Substitutions in a Minibinder Against a GNAT Family Acetyltransferase

A surface that mixes exposed hydrophobic side chains with arginines poses two problems at once: a binder must cover the nonpolar groups while leaving the charged ones paired or in water. Such a site, on a GNAT family acetyltransferase from Eubacteriales, was the target of an 86-residue minibinder. All structures and outcomes described here were computed, and none was measured in an assay.

Target sequence: MEEAIFLPVLSHFENENFWTASGGRMRYRVDPVKGDEENPPSLTAQVWEGPWRLQDSTVEETKSFPMTEEGLEELRVWVMAWQQTINARPPRSLKETLQARDARRAELEEQSKEE

Starting binder sequence: SDALAERIALIFIDAFMEPGIDDDDEGNYNDFKRIVSEVLPEKTLKKIDFKKIKKKAKKEAKGNQKKMRKLLLKALKKAIKKAMSQ

In the starting model, binder helix 1 lay against target W52, helix 2 ran past target P51 and L94, and the connecting loop reached target S22 and R53. Each step was compared with the parent sequence, meaning the best design up to that point.

1. Relative to the parent sequence, R34K/I35L/E38Q weakened the predicted association with the target. In binder helix 2, R34 had touched target P91, I35 target P51 and L94, and E38 target S93 and L94. Although each substitution was conservative, the variant could not be placed reliably, and the loss could not be assigned to any one of them.

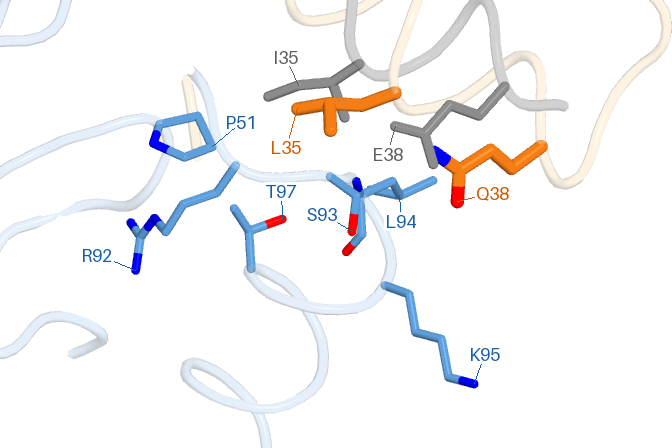
I35L and E38Q near target P51, S93 and L94, with old side chains in gray, new ones in orange and target residues in blue. Throughout, dashed lines are the polar contacts of just the one model drawn; some don't hold up in repeat predictions, and the text doesn't count them.

2. E38F yielded a binder predicted to grip the target less firmly. Binder E38 had rested against target S93 and L94 and accepted a hydrogen bond from the L94 backbone. No dependable arrangement emerged for the variant, but a phenyl ring cannot replace that bond, which may explain the loss.

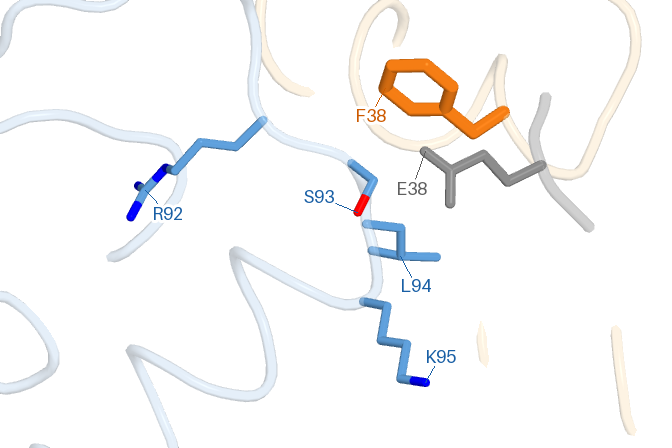
E38F beside target R92, S93, L94 and K95.

3. Following D14L/D31E/E38V, predicted binding was reduced. D14, in binder helix 1, had formed salt bridges with target R101 and R105, while D31 and E38 in helix 2 had met target R25 and L94, respectively. The new geometry was uncertain. Losing two interacting carboxylates was a plausible cause, though the substitutions were not tested separately.

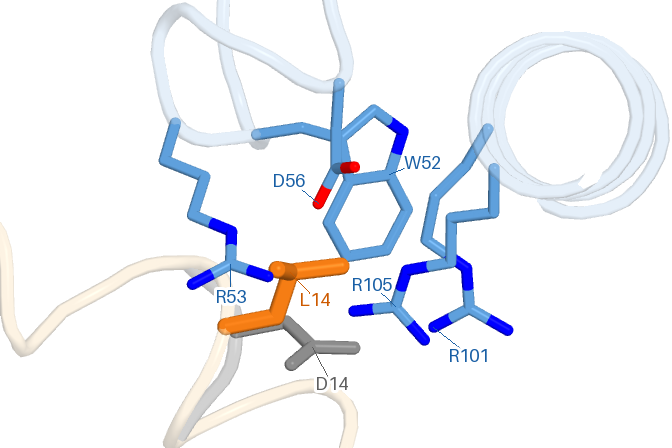
D14L near target W52, R101 and R105, with the variant laid onto the parent's pose.

4. R34L weakened the modelled association. Binder R34 had lain against target P91 and donated a hydrogen bond to the backbone of target R92. The variant had no well-defined placement, perhaps because leucine offers neither the reach nor the donor groups of arginine.

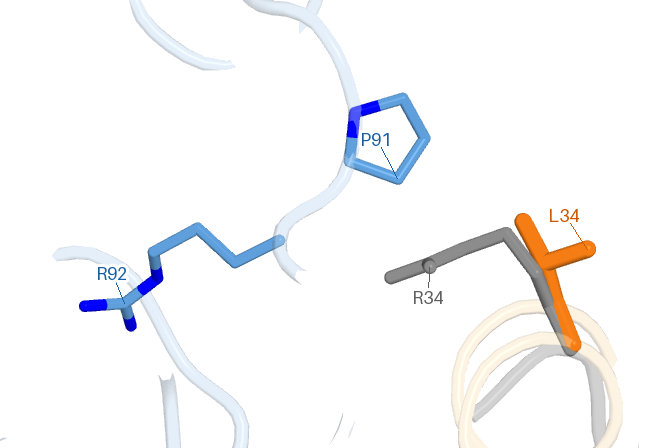
R34L beside target P91 and R92.

5. I21Q yielded a binder expected to grip far more firmly, and it became the parent sequence. Both residues at this binder loop position only grazed target T20 and R27, so their own contacts did not explain the gain. Elsewhere, the binder's A15 backbone bonded to target R27, E18 formed a salt bridge with target R29, and D22 met target W19, while N28 lost side-chain hydrogen bonds to target S22 and R27. Glutamine may have let the loop settle differently.

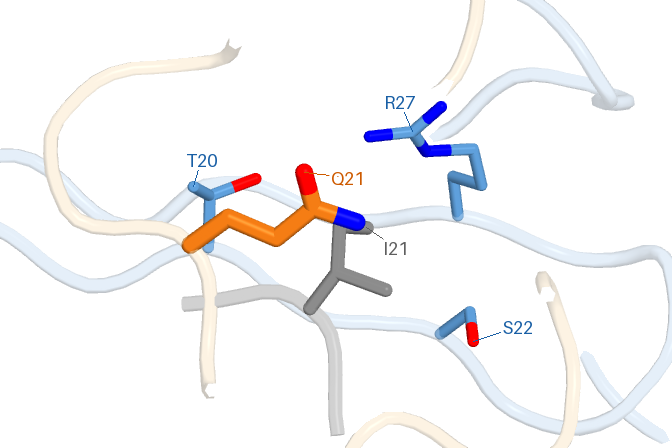
I21Q near target T20, S22 and R27.

6. Following D14Y/E26N/D31W, computed binding was greatly reduced. Binder D14 had paired with target R101 and R105, and D31 had touched target R25, whereas E26 in helix 2 had no lasting contact. The variant could not be positioned with confidence. Two bulky, uncharged rings probably suited these arginines poorly, but their separate effects were unknown.

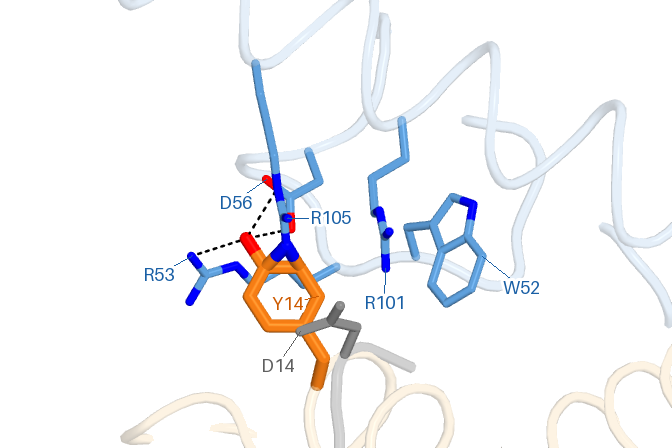
D14Y among target W52, R53, D56, R101 and R105.

7. Relative to the parent sequence, I11A/N28E/R34E greatly weakened the predicted association. Binder I11, in helix 1, had leaned on target W52, while N28 and R34 in helix 2 had met target R27 and P91, respectively. No trustworthy complex resulted. The smaller nonpolar side chain, the added acid and the charge reversal could each have contributed.

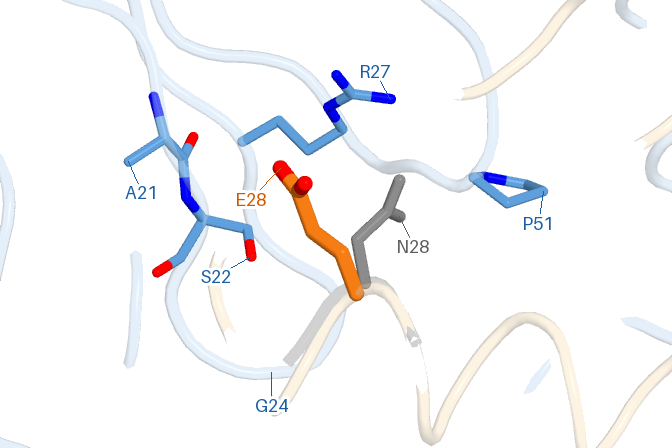
N28E near target S22 and R27, with the variant laid onto the parent's pose.

8. D14A/E18D/N28I gave a binder predicted to hold the target far less firmly. Binder A14 lost the salt bridges to target R101 and R105 and scarcely reached target W52. In the binder loop, the shorter D18 still touched target R53 but no longer paired with R29, while binder I28 stayed against target R27. The combined loss of ion pairs was a likely cause.

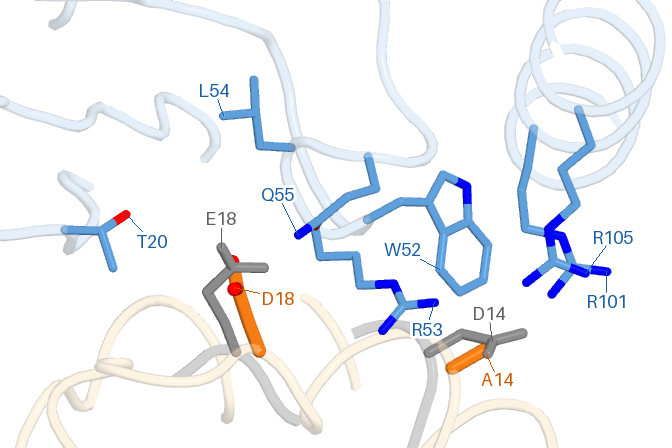
D14A and E18D near target W52, R53, R101 and R105.

9. Following A15Q, modelled binding fell sharply. A15, in binder helix 1, had rested on target W52, with its backbone bonded to target R27. The variant's placement was unresolved, but a long side chain ending in a polar amide may have been costly to bury beside the indole ring.

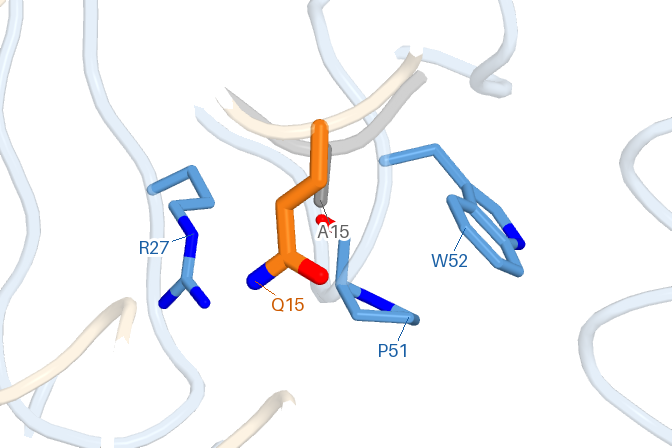
A15Q beside target R27, P51 and W52.

10. V39A greatly weakened the computed association. V39, in binder helix 2, had pressed against target L94, which alanine hardly reached. Binder N28 and D31 gained polar contacts with target R27, but A15, D22 and D25 each lost a contact. The two missing methyl groups had apparently helped to seat the helix.

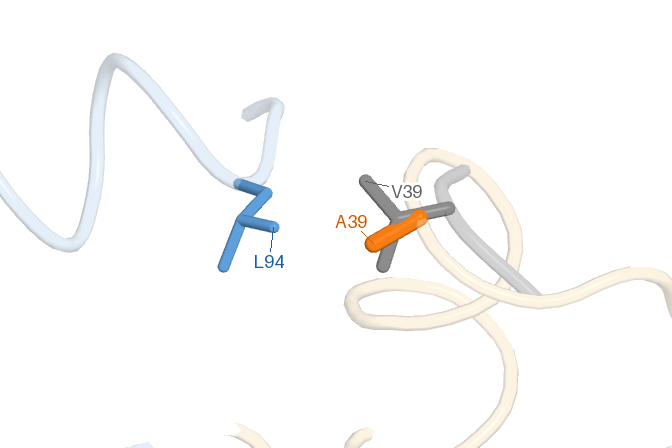
V39A beside target L94.

11. Q21D yielded a binder expected to grip less firmly than the parent sequence. The new loop aspartate touched target F18, and the binder shifted. Despite gains that included contact between binder I11 and target L98, binder D14 left target W52 and E18 lost its salt bridge to target R29. The rearrangement seemed to cost more than it returned.

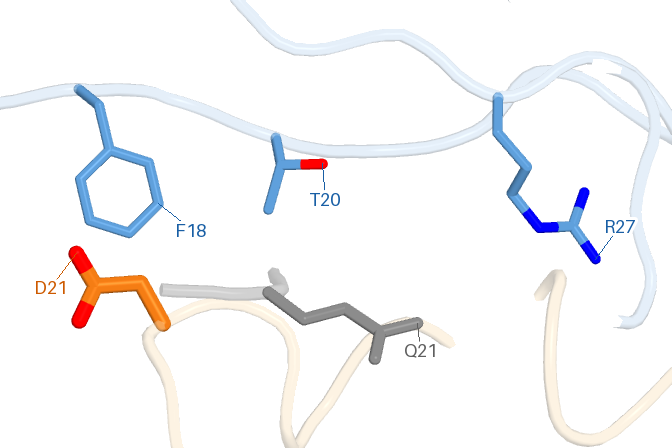
Q21D near target F18, T20 and R27.

12. Following R34P, predicted binding was greatly reduced. Proline could not supply the hydrogen bond from binder R34 to the backbone of target R92, and no reliable bound arrangement was found. Because proline lacks a backbone amide hydrogen, it may also have distorted helix 2.

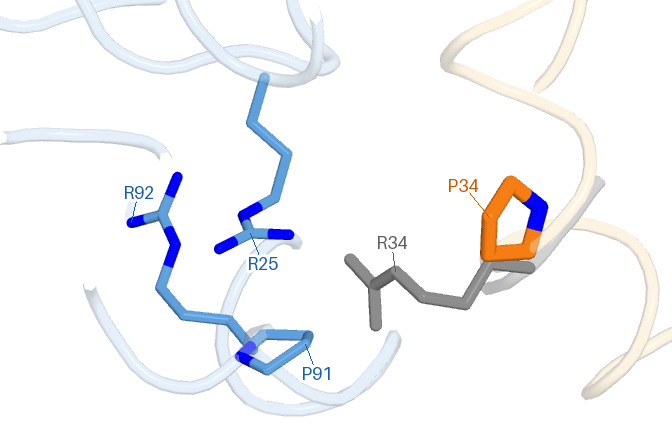
R34P near target R25, P91 and R92.

13. A15I strengthened the predicted association and was carried forward with I21Q. Binder I15 kept the backbone bond to target R27 and covered target P51 as well as W52. Binder I11 also reached target L98, and D14 gained a salt bridge with target R53. Taken with A15Q, this suggested that the position accepted extra bulk if it was nonpolar.

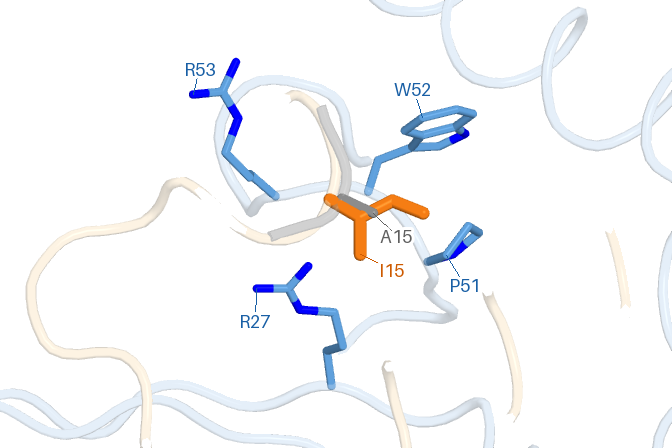
A15I beside target R27, P51, W52 and R53.

14. D14S gave a binder modelled to grip far less firmly. Serine still touched target W52 and hydrogen-bonded to target R101 and R105, but the salt bridges to these arginines and to target R53 disappeared. Although contacts also changed elsewhere, this single substitution suggested that neutral hydrogen bonds could not stand in for the negative charge.

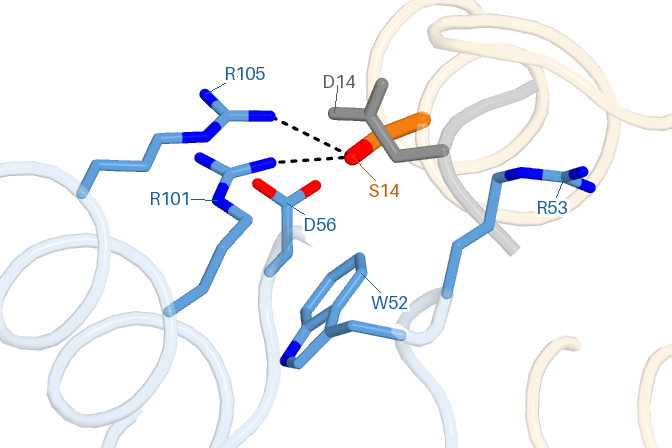
D14S among target W52, R53, R101 and R105.

15. Following R7F/D22P/I35L, predicted binding was enhanced, and all three substitutions entered the parent sequence. In binder helix 1, R7 had only brushed target L98, whereas F7 lay against target L94 and L98. Binder L35 contacted target P51 and T97 in addition to L94. In the loop, P22 stayed on target W19 but gave up a backbone hydrogen bond with target T20. Elsewhere, binder D31 gained a salt bridge to target R27, and D14 lost its bonds to target R53. Broader hydrophobic packing probably outweighed the losses, though no substitution could be credited alone.

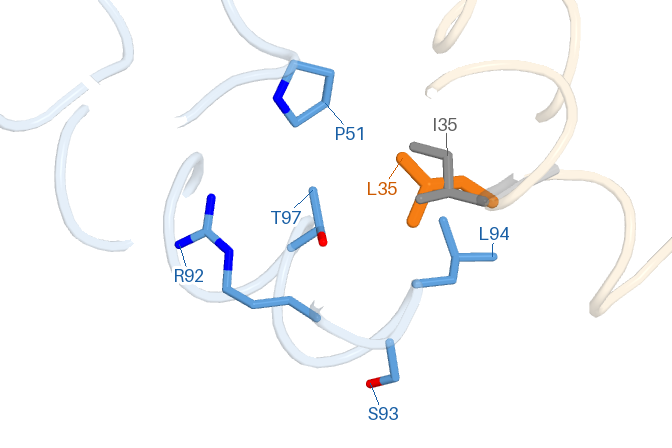
I35L near target P51, L94 and T97.

16. Relative to the parent sequence, D31L greatly weakened the modelled association. Binder D31 had paired with target R27 and touched target P51. Leucine lay against target R25 and P51 but could not form the salt bridge, and the binder's G27 backbone also lost its bond to target R27. Nonpolar contact appeared to be a poor exchange for this polar network.

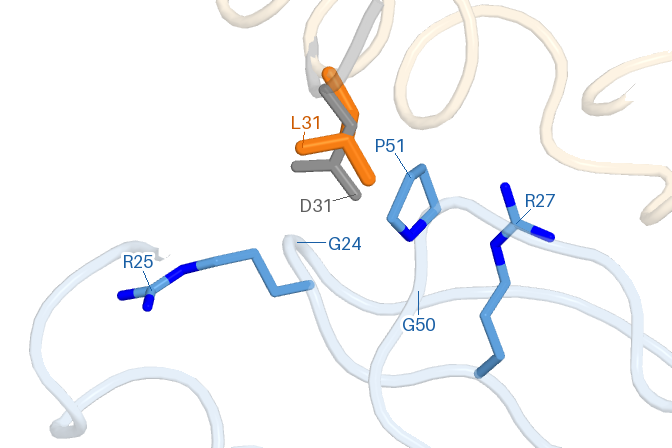
D31L near target R25, R27 and P51.

The best design came from step 15 and carried R7F/A15I/I21Q/D22P/I35L. Its interface was modelled with confidence, and its predicted binding was far stronger than that of the starting design.

Final binder sequence: SDALAEFIALIFIDIFMEPGQPDDDEGNYNDFKRLVSEVLPEKTLKKIDFKKIKKKAKKEAKGNQKKMRKLLLKALKKAIKKAMSQ

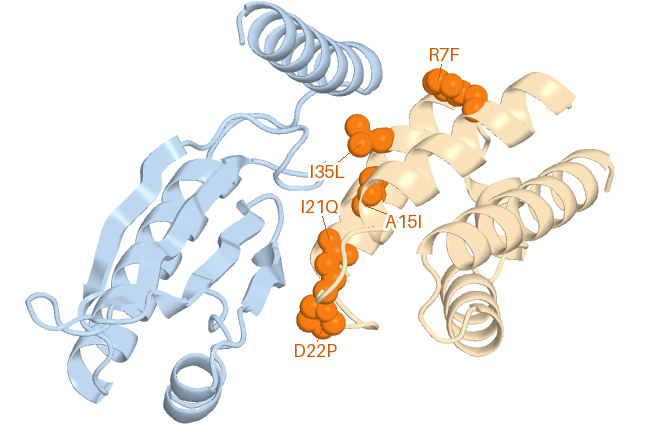
The whole final complex, with the target in pale blue, the binder in pale orange and the side chains that differ from the start as orange spheres.

The predictions favored a hydrophobic center bordered by acids. Nonpolar side chains at binder positions 7, 11, 15, 35 and 39 covered target P51, W52, L94 and L98, while binder D14 paired with target R101 and R105, and D31 with target R27. The long polar side chains of binder R34 and E38 bonded to the target backbone at R92 and L94. At binder loop position 21, neutral glutamine was preferred to isoleucine or aspartate. The models argued against removing the charge at binder position 14 or 31, placing a polar amide at 15, shortening V39, or trading the hydrogen-bonding groups at 34 and 38 for nonpolar ones.